# Nanobody variants against dephospho-CoA kinase

The target is dephospho-CoA kinase from Actinomycetota, possibly a single domain of it.

Target sequence: MRQKVASADSRYLAMLIVGLTGGMGVGKSTVAQLLSEKGAKVIDVDALGRQIIEAGGSAVSDVIRRFGPAVASGDGGINRAALAEIVFGDEEQLTALEEISHPAINDLLDQTVEEIQSRDSIVVYDMAVLVESRLGCDTQHPYEVVVVVEAPMSDRLERLKNQRGIAESDALARIELQASDEERRAVAQFIIANGGDLDSLADATIELWDQLELLLESKNS

Starting nanobody, numbered sequentially like the target: QVQLVETGGGLVQAGGSLRLSCAASGNISSFFSVGWYRQAPGKQRELVAAIFVLGLIKYADSVQGRFTISRDNAKNAVYLQMNSLTPEDTAVYFCNAEKALVSGSTEKYDYWGQGTQVTVSS

Predicted structure:
Amino acid sequence: MRQKVASADSRYLAMLIVGLTGGMGVGKSTVAQLLSEKGAKVIDVDALGRQIIEAGGSAVSDVIRRFGPAVASGDGGINRAALAEIVFGDEEQLTALEEISHPAINDLLDQTVEEIQSRDSIVVYDMAVLVESRLGCDTQHPYEVVVVVEAPMSDRLERLKNQRGIAESDALARIELQASDEERRAVAQFIIANGGDLDSLADATIELWDQLELLLESKNS
Amino acid sequence: QVQLVETGGGLVQAGGSLRLSCAASGNISSFFSVGWYRQAPGKQRELVAAIFVLGLIKYADSVQGRFTISRDNAKNAVYLQMNSLTPEDTAVYFCNAEKALVSGSTEKYDYWGQGTQVTVSS
């Protein structure tokens, strides 16, 4: 049974909800960590995506029903490797999975946001697939502004090689499957250009934080 | 690239009104700010009015109370209602849309229309 909170209560907690995204290798996780250190409530949406199919996860039964008992894990969750074999390279099967998983992720996201008790909070949805999906949009607490982290392709390839061991040709192939920089810019109000230097990225994150605080203040006026 | 096209300029007598429209080829709700600037002969371009993300509105002091900015996200349009016009309002009016850069980058993501002339006769 779903229950609606009355929207006429003028005492409800003011929050600014920010969508944070960026392509592989741009340094989005560093920006998320820096925002958390400034006081943001960062929600790792990819982690929620894993949680819904672990033992006890809300999507487990529906995934097994759609893809068969071979995707079940002995621990009561989903065997991610078995599921990946079914959906890898198969757009129809991936769409079927996302029709189950994305609503479940959004429900868990709403529950997570509703547990935040601090007034005047900046909440960050940290998600790789912001442009590619309705995650964080089709919810009771949709993101209100979008921040995109960008970096030069050469820097992205170097980070993917050094930090994750991904060869350049494989990295390029994976990047091509994601939304383009132009597609991300089309939905973003804020763009952080990561030139590769951590001190510069920290300075940019401080500037972003100051602007986000001003936006939060404007909601309370 | 987003294209902006202004309409609604023209000649008007002092005390009169005009409504400017700006049609955008892309989603205006995704900009940090959308608004209007103007440039009179021999002067620098100046802000007239802007709508920022989350709906915060700013007006130049010289137009406060006389001009009203609005937008229609469904039509990708921005409007400027100009009342109680004076000859000092004579200028080319430009529509502008801008993303916020927060990294110290010299790149700008701001877009400008071609401008529409507003002439206020005495």

All structures and binding outcomes here are computed predictions, and none has been measured.

## CDR3 and the target's strand

Predicted affinity after L101I and S103G stands above that of the starting design. In the binder's CDR3, Ile101 rests against the target's Ile191, which Leu101 only grazed, while Gly103 gives up serine's packing on Ala204. Between them, Val102 gains a backbone hydrogen bond with the target's Ala193 and packs against Ala204 and Glu207. The loop seems to settle closer along the target's strand, though either mutation could be responsible. This variant becomes the incumbent, the best design so far.

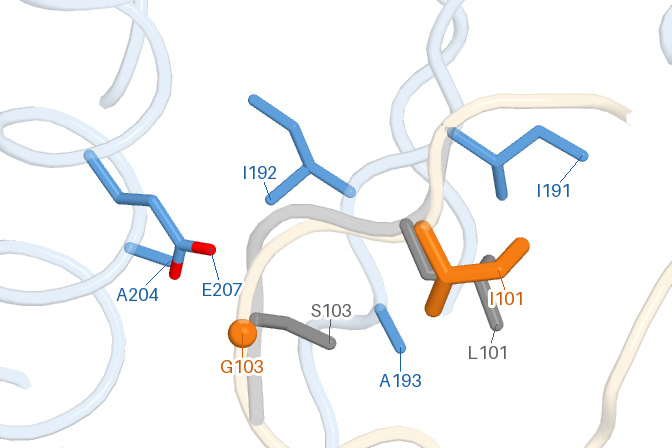
L101I and S103G, with old side chains in gray, new ones in orange, and target residues including Ile191, Ala193 and Ala204 in blue. Throughout, dashed lines are the polar contacts of just the one model drawn; the text goes by what most predictions agree on, which may be fewer bonds.

The pair A100K and S105I is computed to be highly unfavorable for binding. Lys100 keeps alanine's backbone hydrogen bonds with the target's Gln189 and Ile191 and its contact with Phe190, while Ile105 loses serine's faint touch on Ala193. The binder's Ser30 gains a hydrogen bond to Gln189, but its Lys99 and Ile101 both come away from Ile191. A long, charged side chain at 100 may disturb how the loop lies.

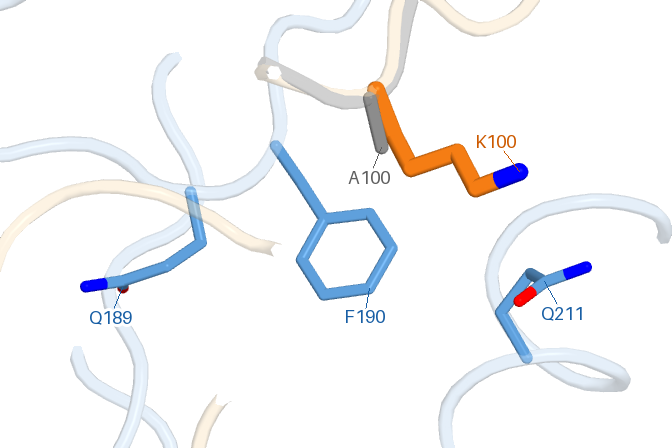
A100K beside the target's Gln189, Phe190 and Gln211.

Our model suggests that F32Q with A100L greatly hinders recognition of the target. In CDR1, Phe32 lay against the target's Gln189 and Phe190; the polar Gln32 retains only Phe190. Leu100 keeps the backbone bonds and reaches Gln211, yet the binder's Lys99 loses Ile191 and its Val102 loses Leu208. Crowding at 100 and the missing aromatic ring are both plausible causes.

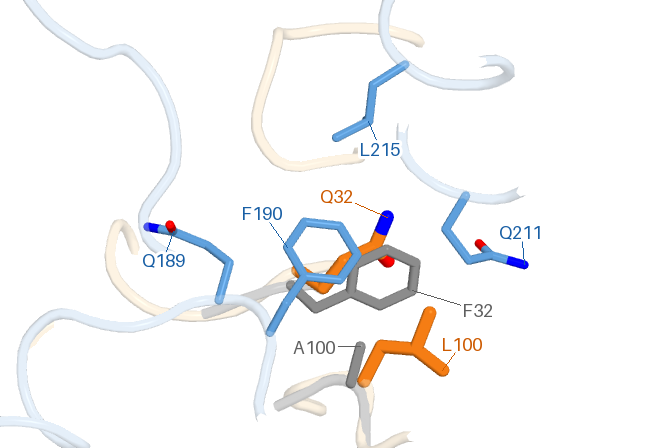
A100L and F32Q near the target's Gln189, Phe190, Gln211 and Leu215.

In the V102F variant, the predicted bond with the target is stronger than in the incumbent. Val102 already made backbone hydrogen bonds with the target's Ile191 and Ala193 and packed against the helix at Ala204, Glu207 and Leu208. Phe102 keeps all of this and adds Phe190 and Gln211. The larger ring appears to fill the space between strand and helix better, and V102F is carried forward.

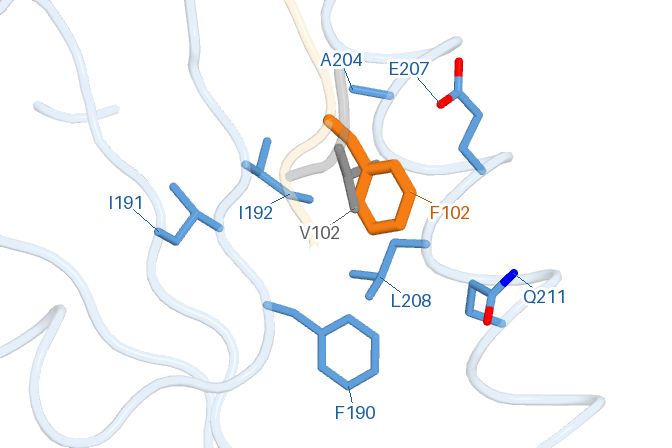
V102F among the target's Phe190, Ala204, Glu207, Leu208 and Gln211.

## The CDR2 patch and the sides of the strand

Modelled affinity after V53Q and L54Y falls far below that of the incumbent. The binder's Val53 and Leu54 covered a largely hydrophobic patch around the target's Val145 and Leu215, with Val53 also meeting Gln189 and Phe190, and Leu54 meeting Lys219. The variant yields no reliable binding geometry, so its contacts cannot be read. A polar amide and a bulky phenol may fit this patch poorly.

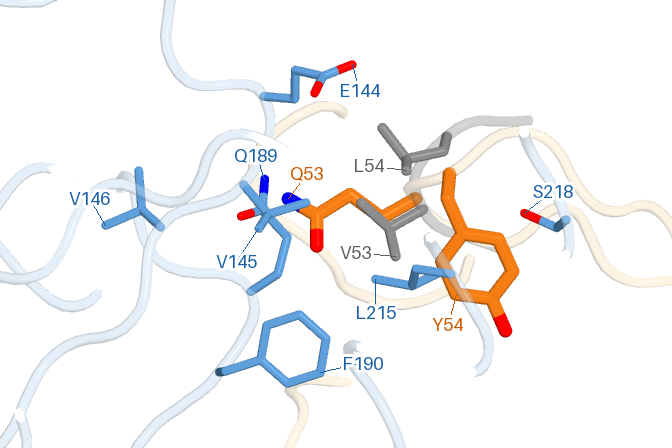
L54Y and V53Q laid onto the earlier design's pose, near the target's Val145, Phe190 and Leu215.

K99Y together with F102V is strongly unfavorable in the prediction. The binder's Lys99 donated hydrogen bonds to the target's backbone at Arg185 and Ala188, and Phe102 bridged strand and helix. With both replaced, the model cannot place the nanobody with confidence. Val102 supported a defined complex earlier, so suspicion falls on Tyr99, whose rigid ring cannot mimic lysine's flexible chain and amino group.

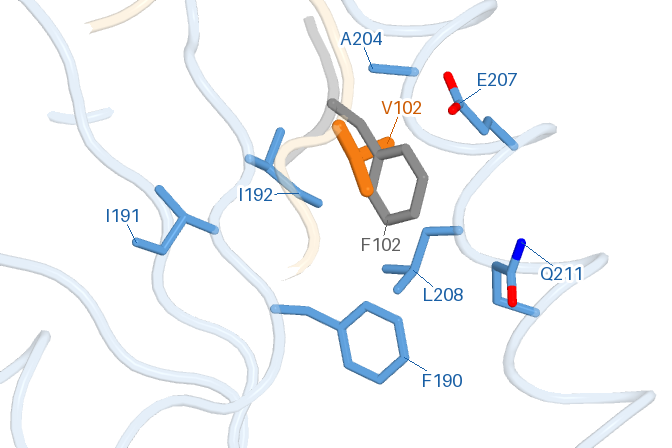
F102V among the target's Phe190, Ile191, Ala204 and Leu208.

The model suggests that K99I alone hinders recognition of the target. Ile99 packs along the target's Arg185 and Ala188 through Ile191, but its side chain cannot make lysine's hydrogen bonds. A backbone bond to Gln189 also passes from the binder's Ser29 to Ser30. Broader packing apparently does not compensate for losing an amino group that suits the carbonyls at the end of a target helix.

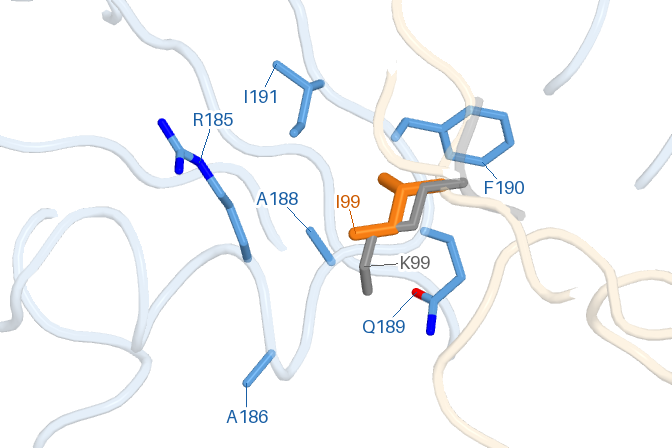
K99I beside the target's Arg185, Ala188, Gln189 and Ile191.

## CDR1 and the tip of CDR3

With F31K and S105M, the bond with the target is expected to be much weaker than in the incumbent. No dependable pose emerges. The binder's Phe31 only brushed the target's Gln189, and Ser105 only brushed Ala193, so direct contacts do not explain the result. Either residue might help shape its own loop.

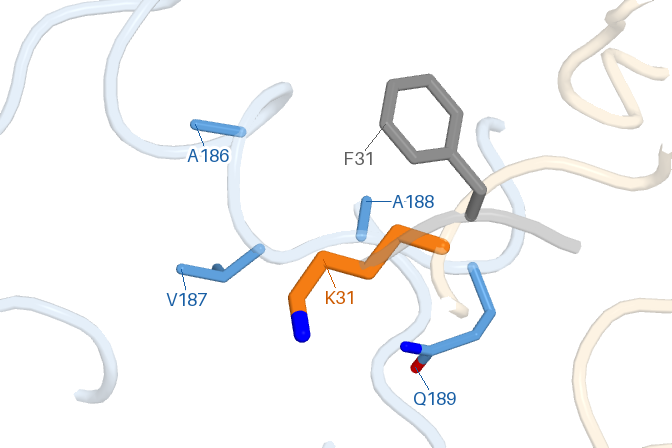
F31K near the target's Ala186, Val187, Ala188 and Gln189.

Computed affinity after F31G and G103D lies well below that of the incumbent. Gly31 forms a new backbone hydrogen bond with the target's Ala186, while Asp103, like the glycine before it, makes only glancing contacts around Ala193 and Ala204. The pose shifts, however: the binder's Ser29 loses its bond to Gln189, and Ser30 loses its hold on Ala186 and Val187. This would fit a role for Phe31 in organizing CDR1, although Asp103 may contribute.

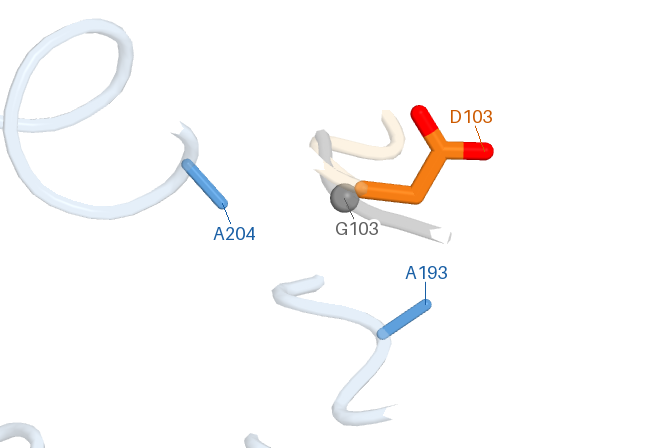
G103D beside the target's Ala193 and Ala204.

A100G with G104R is predicted to be very unfavorable, and the nanobody finds no convincing placement. Its Ala100 paired with the target's backbone and set a methyl group against Phe190, while Gly104 scarcely met Ala193. Glycine at 100 removes that methyl and may loosen the strand pairing, and arginine at 104 may restrict the loop's turn. The two effects cannot be separated.

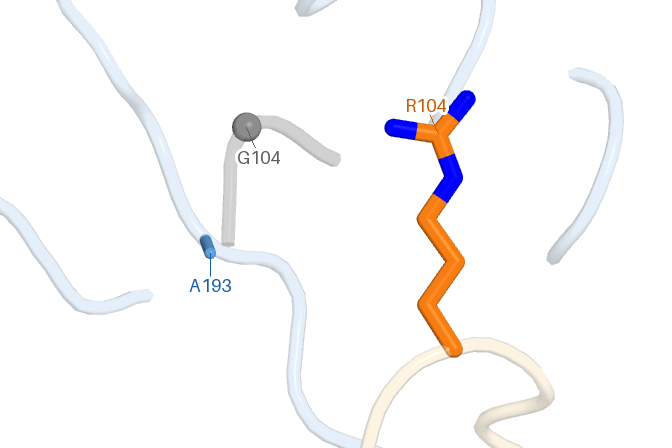
G104R laid onto the earlier design's pose, near the target's Ala193.

## The rim of the interface

Our model suggests that L56P with K108E enhances recognition of the target. In CDR2, Pro56 just grazes the target's Ser218, where leucine had no stable contact. Position 108 in CDR3 has no lasting target contact as either lysine or glutamate, and elsewhere the binder's Phe32 gains packing on Gln211. These small differences explain little, and loop stiffening or altered charge are only possibilities. Both mutations join the incumbent.

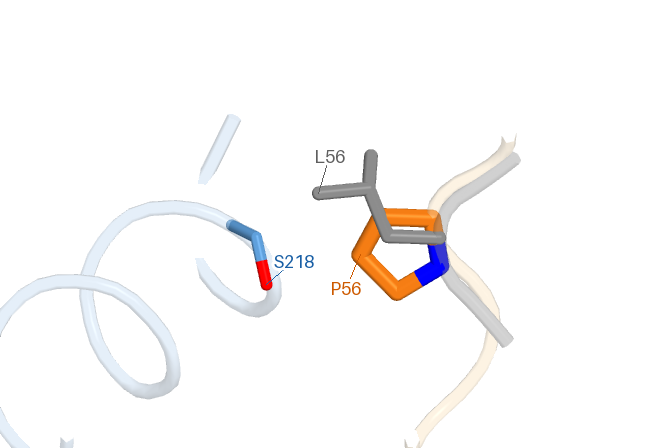
L56P near the target's Ser218.

In the L54E and P56A variant, the modelled bond with the target is far weaker than in the incumbent. Leu54 rested on the target's Val145, whereas Glu54 lies against Leu215 and Ser218, and Ala56 loses proline's light touch on Ser218. Putting a carboxylate on a hydrophobic patch is probably costly, though losing proline's rigidity may matter too.

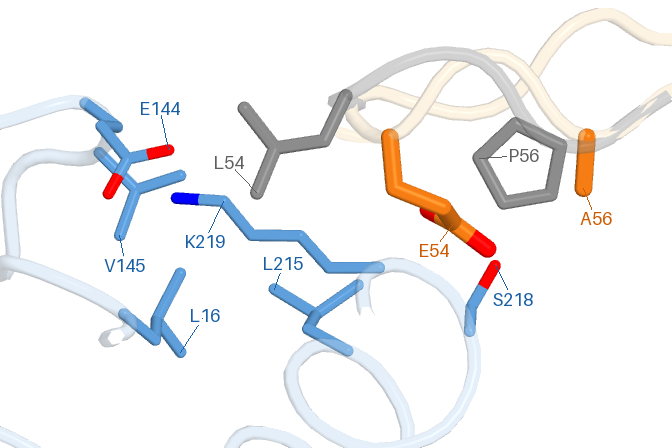
L54E and P56A near the target's Val145, Leu215, Ser218 and Lys219.

## Contacts across the binding face

Predicted affinity after F102V and G103S stands far below that of the incumbent. Val102 picks up the target's Ile192 but loses Phe190 and the backbone bond with Ala193. Ser103 now hydrogen-bonds to the Ala193 backbone, which glycine only skimmed. That new bond does not appear to make up the loss, in line with the earlier preference for phenylalanine at 102.

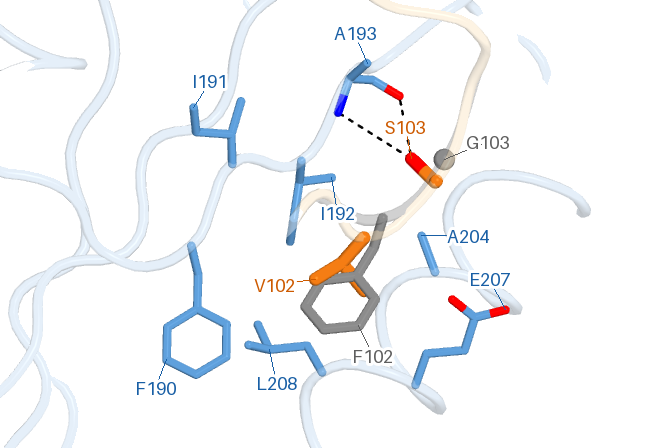
F102V and G103S among the target's Phe190, Ile192, Ala193 and Leu208.

S30G combined with G103S is also calculated to be highly unfavorable. The binder's Ser30 hydrogen-bonded to the target's Ala186 backbone and packed against Val187, while Gly30 merely skims the stretch from Arg185 to Gln189. Ser103 gains packing on Ala193. The missing hydroxyl at 30 is a likely cost, but serine at 103 appears in both this variant and the previous one and may share the blame.

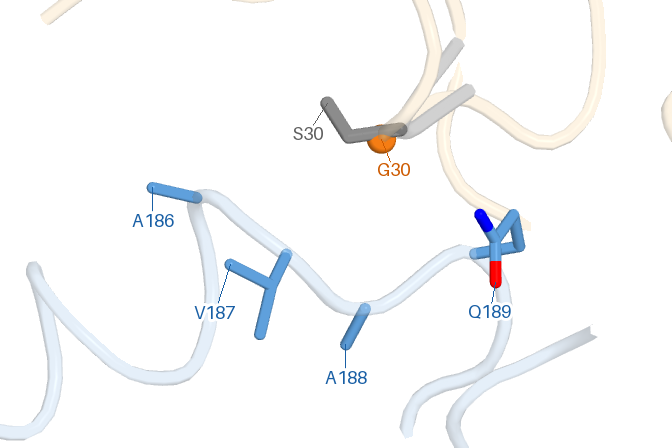
S30G beside the target's Ala186, Val187, Ala188 and Gln189.

The model indicates that S30K with F102E severely hinders recognition, leaving no trustworthy pose. Lysine replaces the small hydroxyl that fitted against the target's Ala186. Glutamate would bring a negative charge into the ring's site by the target's Phe190 and Leu208, next to the acidic Glu207. Either mismatch could disrupt the complex.

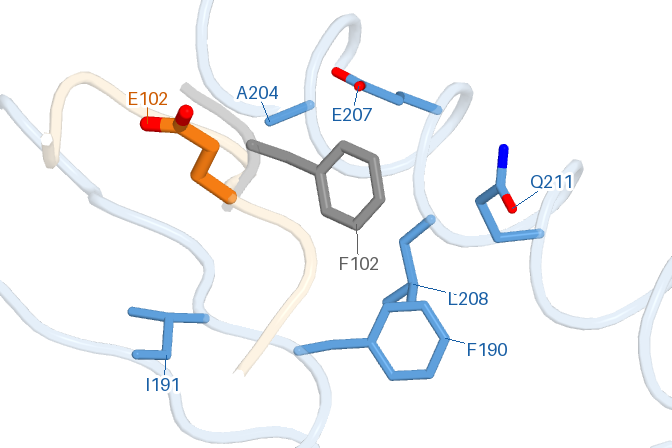
F102E among the target's Phe190, Ala204, Glu207 and Leu208.

In the F32W and V53I variant, the computed bond with the target is much weaker than in the incumbent. Phe32 packed against the target's Phe190 and Gln211, but Trp32 makes only loose contact with them. Ile53 keeps valine's contacts with Gln189 and Leu215 and loses Val145. Both mutations preserve hydrophobic character while adding bulk, which suggests that fit matters more here than size.

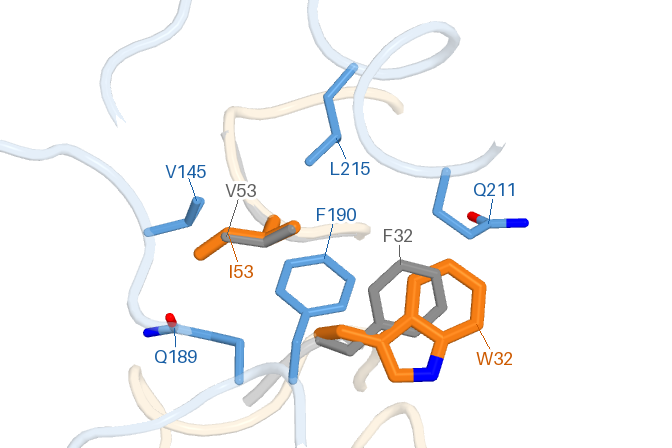
V53I and F32W near the target's Val145, Phe190, Gln211 and Leu215.

Expected affinity after I101V and D110E rises above that of the incumbent. Val101 packs against the target's Ile191 as isoleucine did, and neither aspartate nor glutamate at the binder's position 110 holds a steady target contact. The contacts therefore leave the gain unexplained. Both mutations are kept.

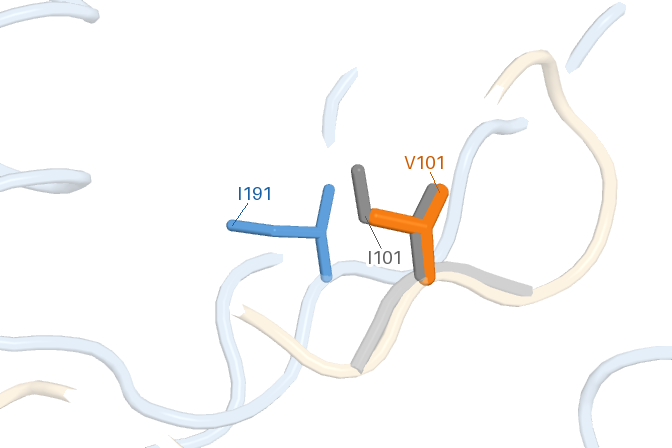
I101V beside the target's Ile191.

## The resulting complex

This last variant is the overall best. It carries L56P, L101V, V102F, S103G, K108E and D110E relative to the start, has a confidently modelled interface, and is predicted to bind far better.

Final sequence: QVQLVETGGGLVQAGGSLRLSCAASGNISSFFSVGWYRQAPGKQRELVAAIFVLGPIKYADSVQGRFTISRDNAKNAVYLQMNSLTPEDTAVYFCNAEKAVFGGSTEEYEYWGQGTQVTVSS

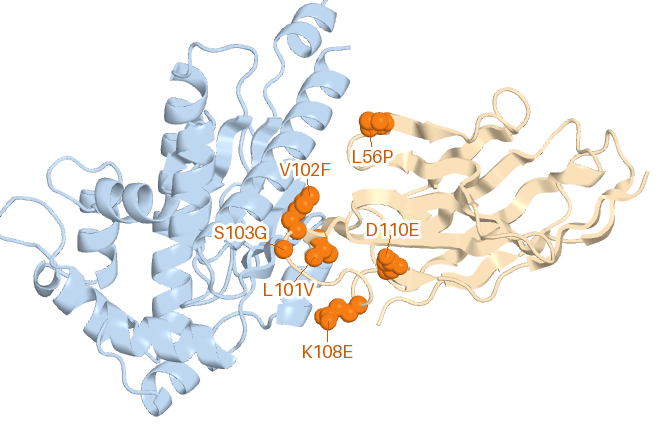
The whole final complex, with the target in pale blue, the binder in pale orange, and side chains that differ from the start as orange spheres.

## What this target wants

The predictions favor a CDR3 that runs along the target from Gln189 to Ala193, held by backbone hydrogen bonds from binder positions 100 and 102. The clearest side-chain preferences, each tested alone, are phenylalanine at 102, between the target's Phe190 and the helix bearing Ala204 and Leu208, and lysine at 99, bonding to the backbone at Arg185 and Ala188. Paired mutations point more tentatively to alanine at 100, a β-branched hydrophobic residue at 101 against Ile191, and glycine at 103. The binder's Tyr109, never varied, packs on Arg185 and Ile191 and hydrogen-bonds to Glu150 and Arg185 in the final model.

Around this core, the predictions favor keeping CDR1's Ser29 and Ser30 for hydrogen bonds to the target's Gln189 and Ala186, Phe31 as possible loop support, and Phe32 against Phe190. In CDR2, they favor the modest aliphatic side chains of Val53 and Leu54 over the target's Val145. Pro56, Glu108 and Glu110 accompany predicted gains without a clear role at the interface.

The predictions argue against charge or extra bulk on the CDR2 patch, a smaller or acidic residue at 102, loss of the polar groups at 30 and 99, and large side chains at 100 or the CDR3 tip. Most of these warnings rest on paired mutations, so they apply more firmly to the combinations than to any single position.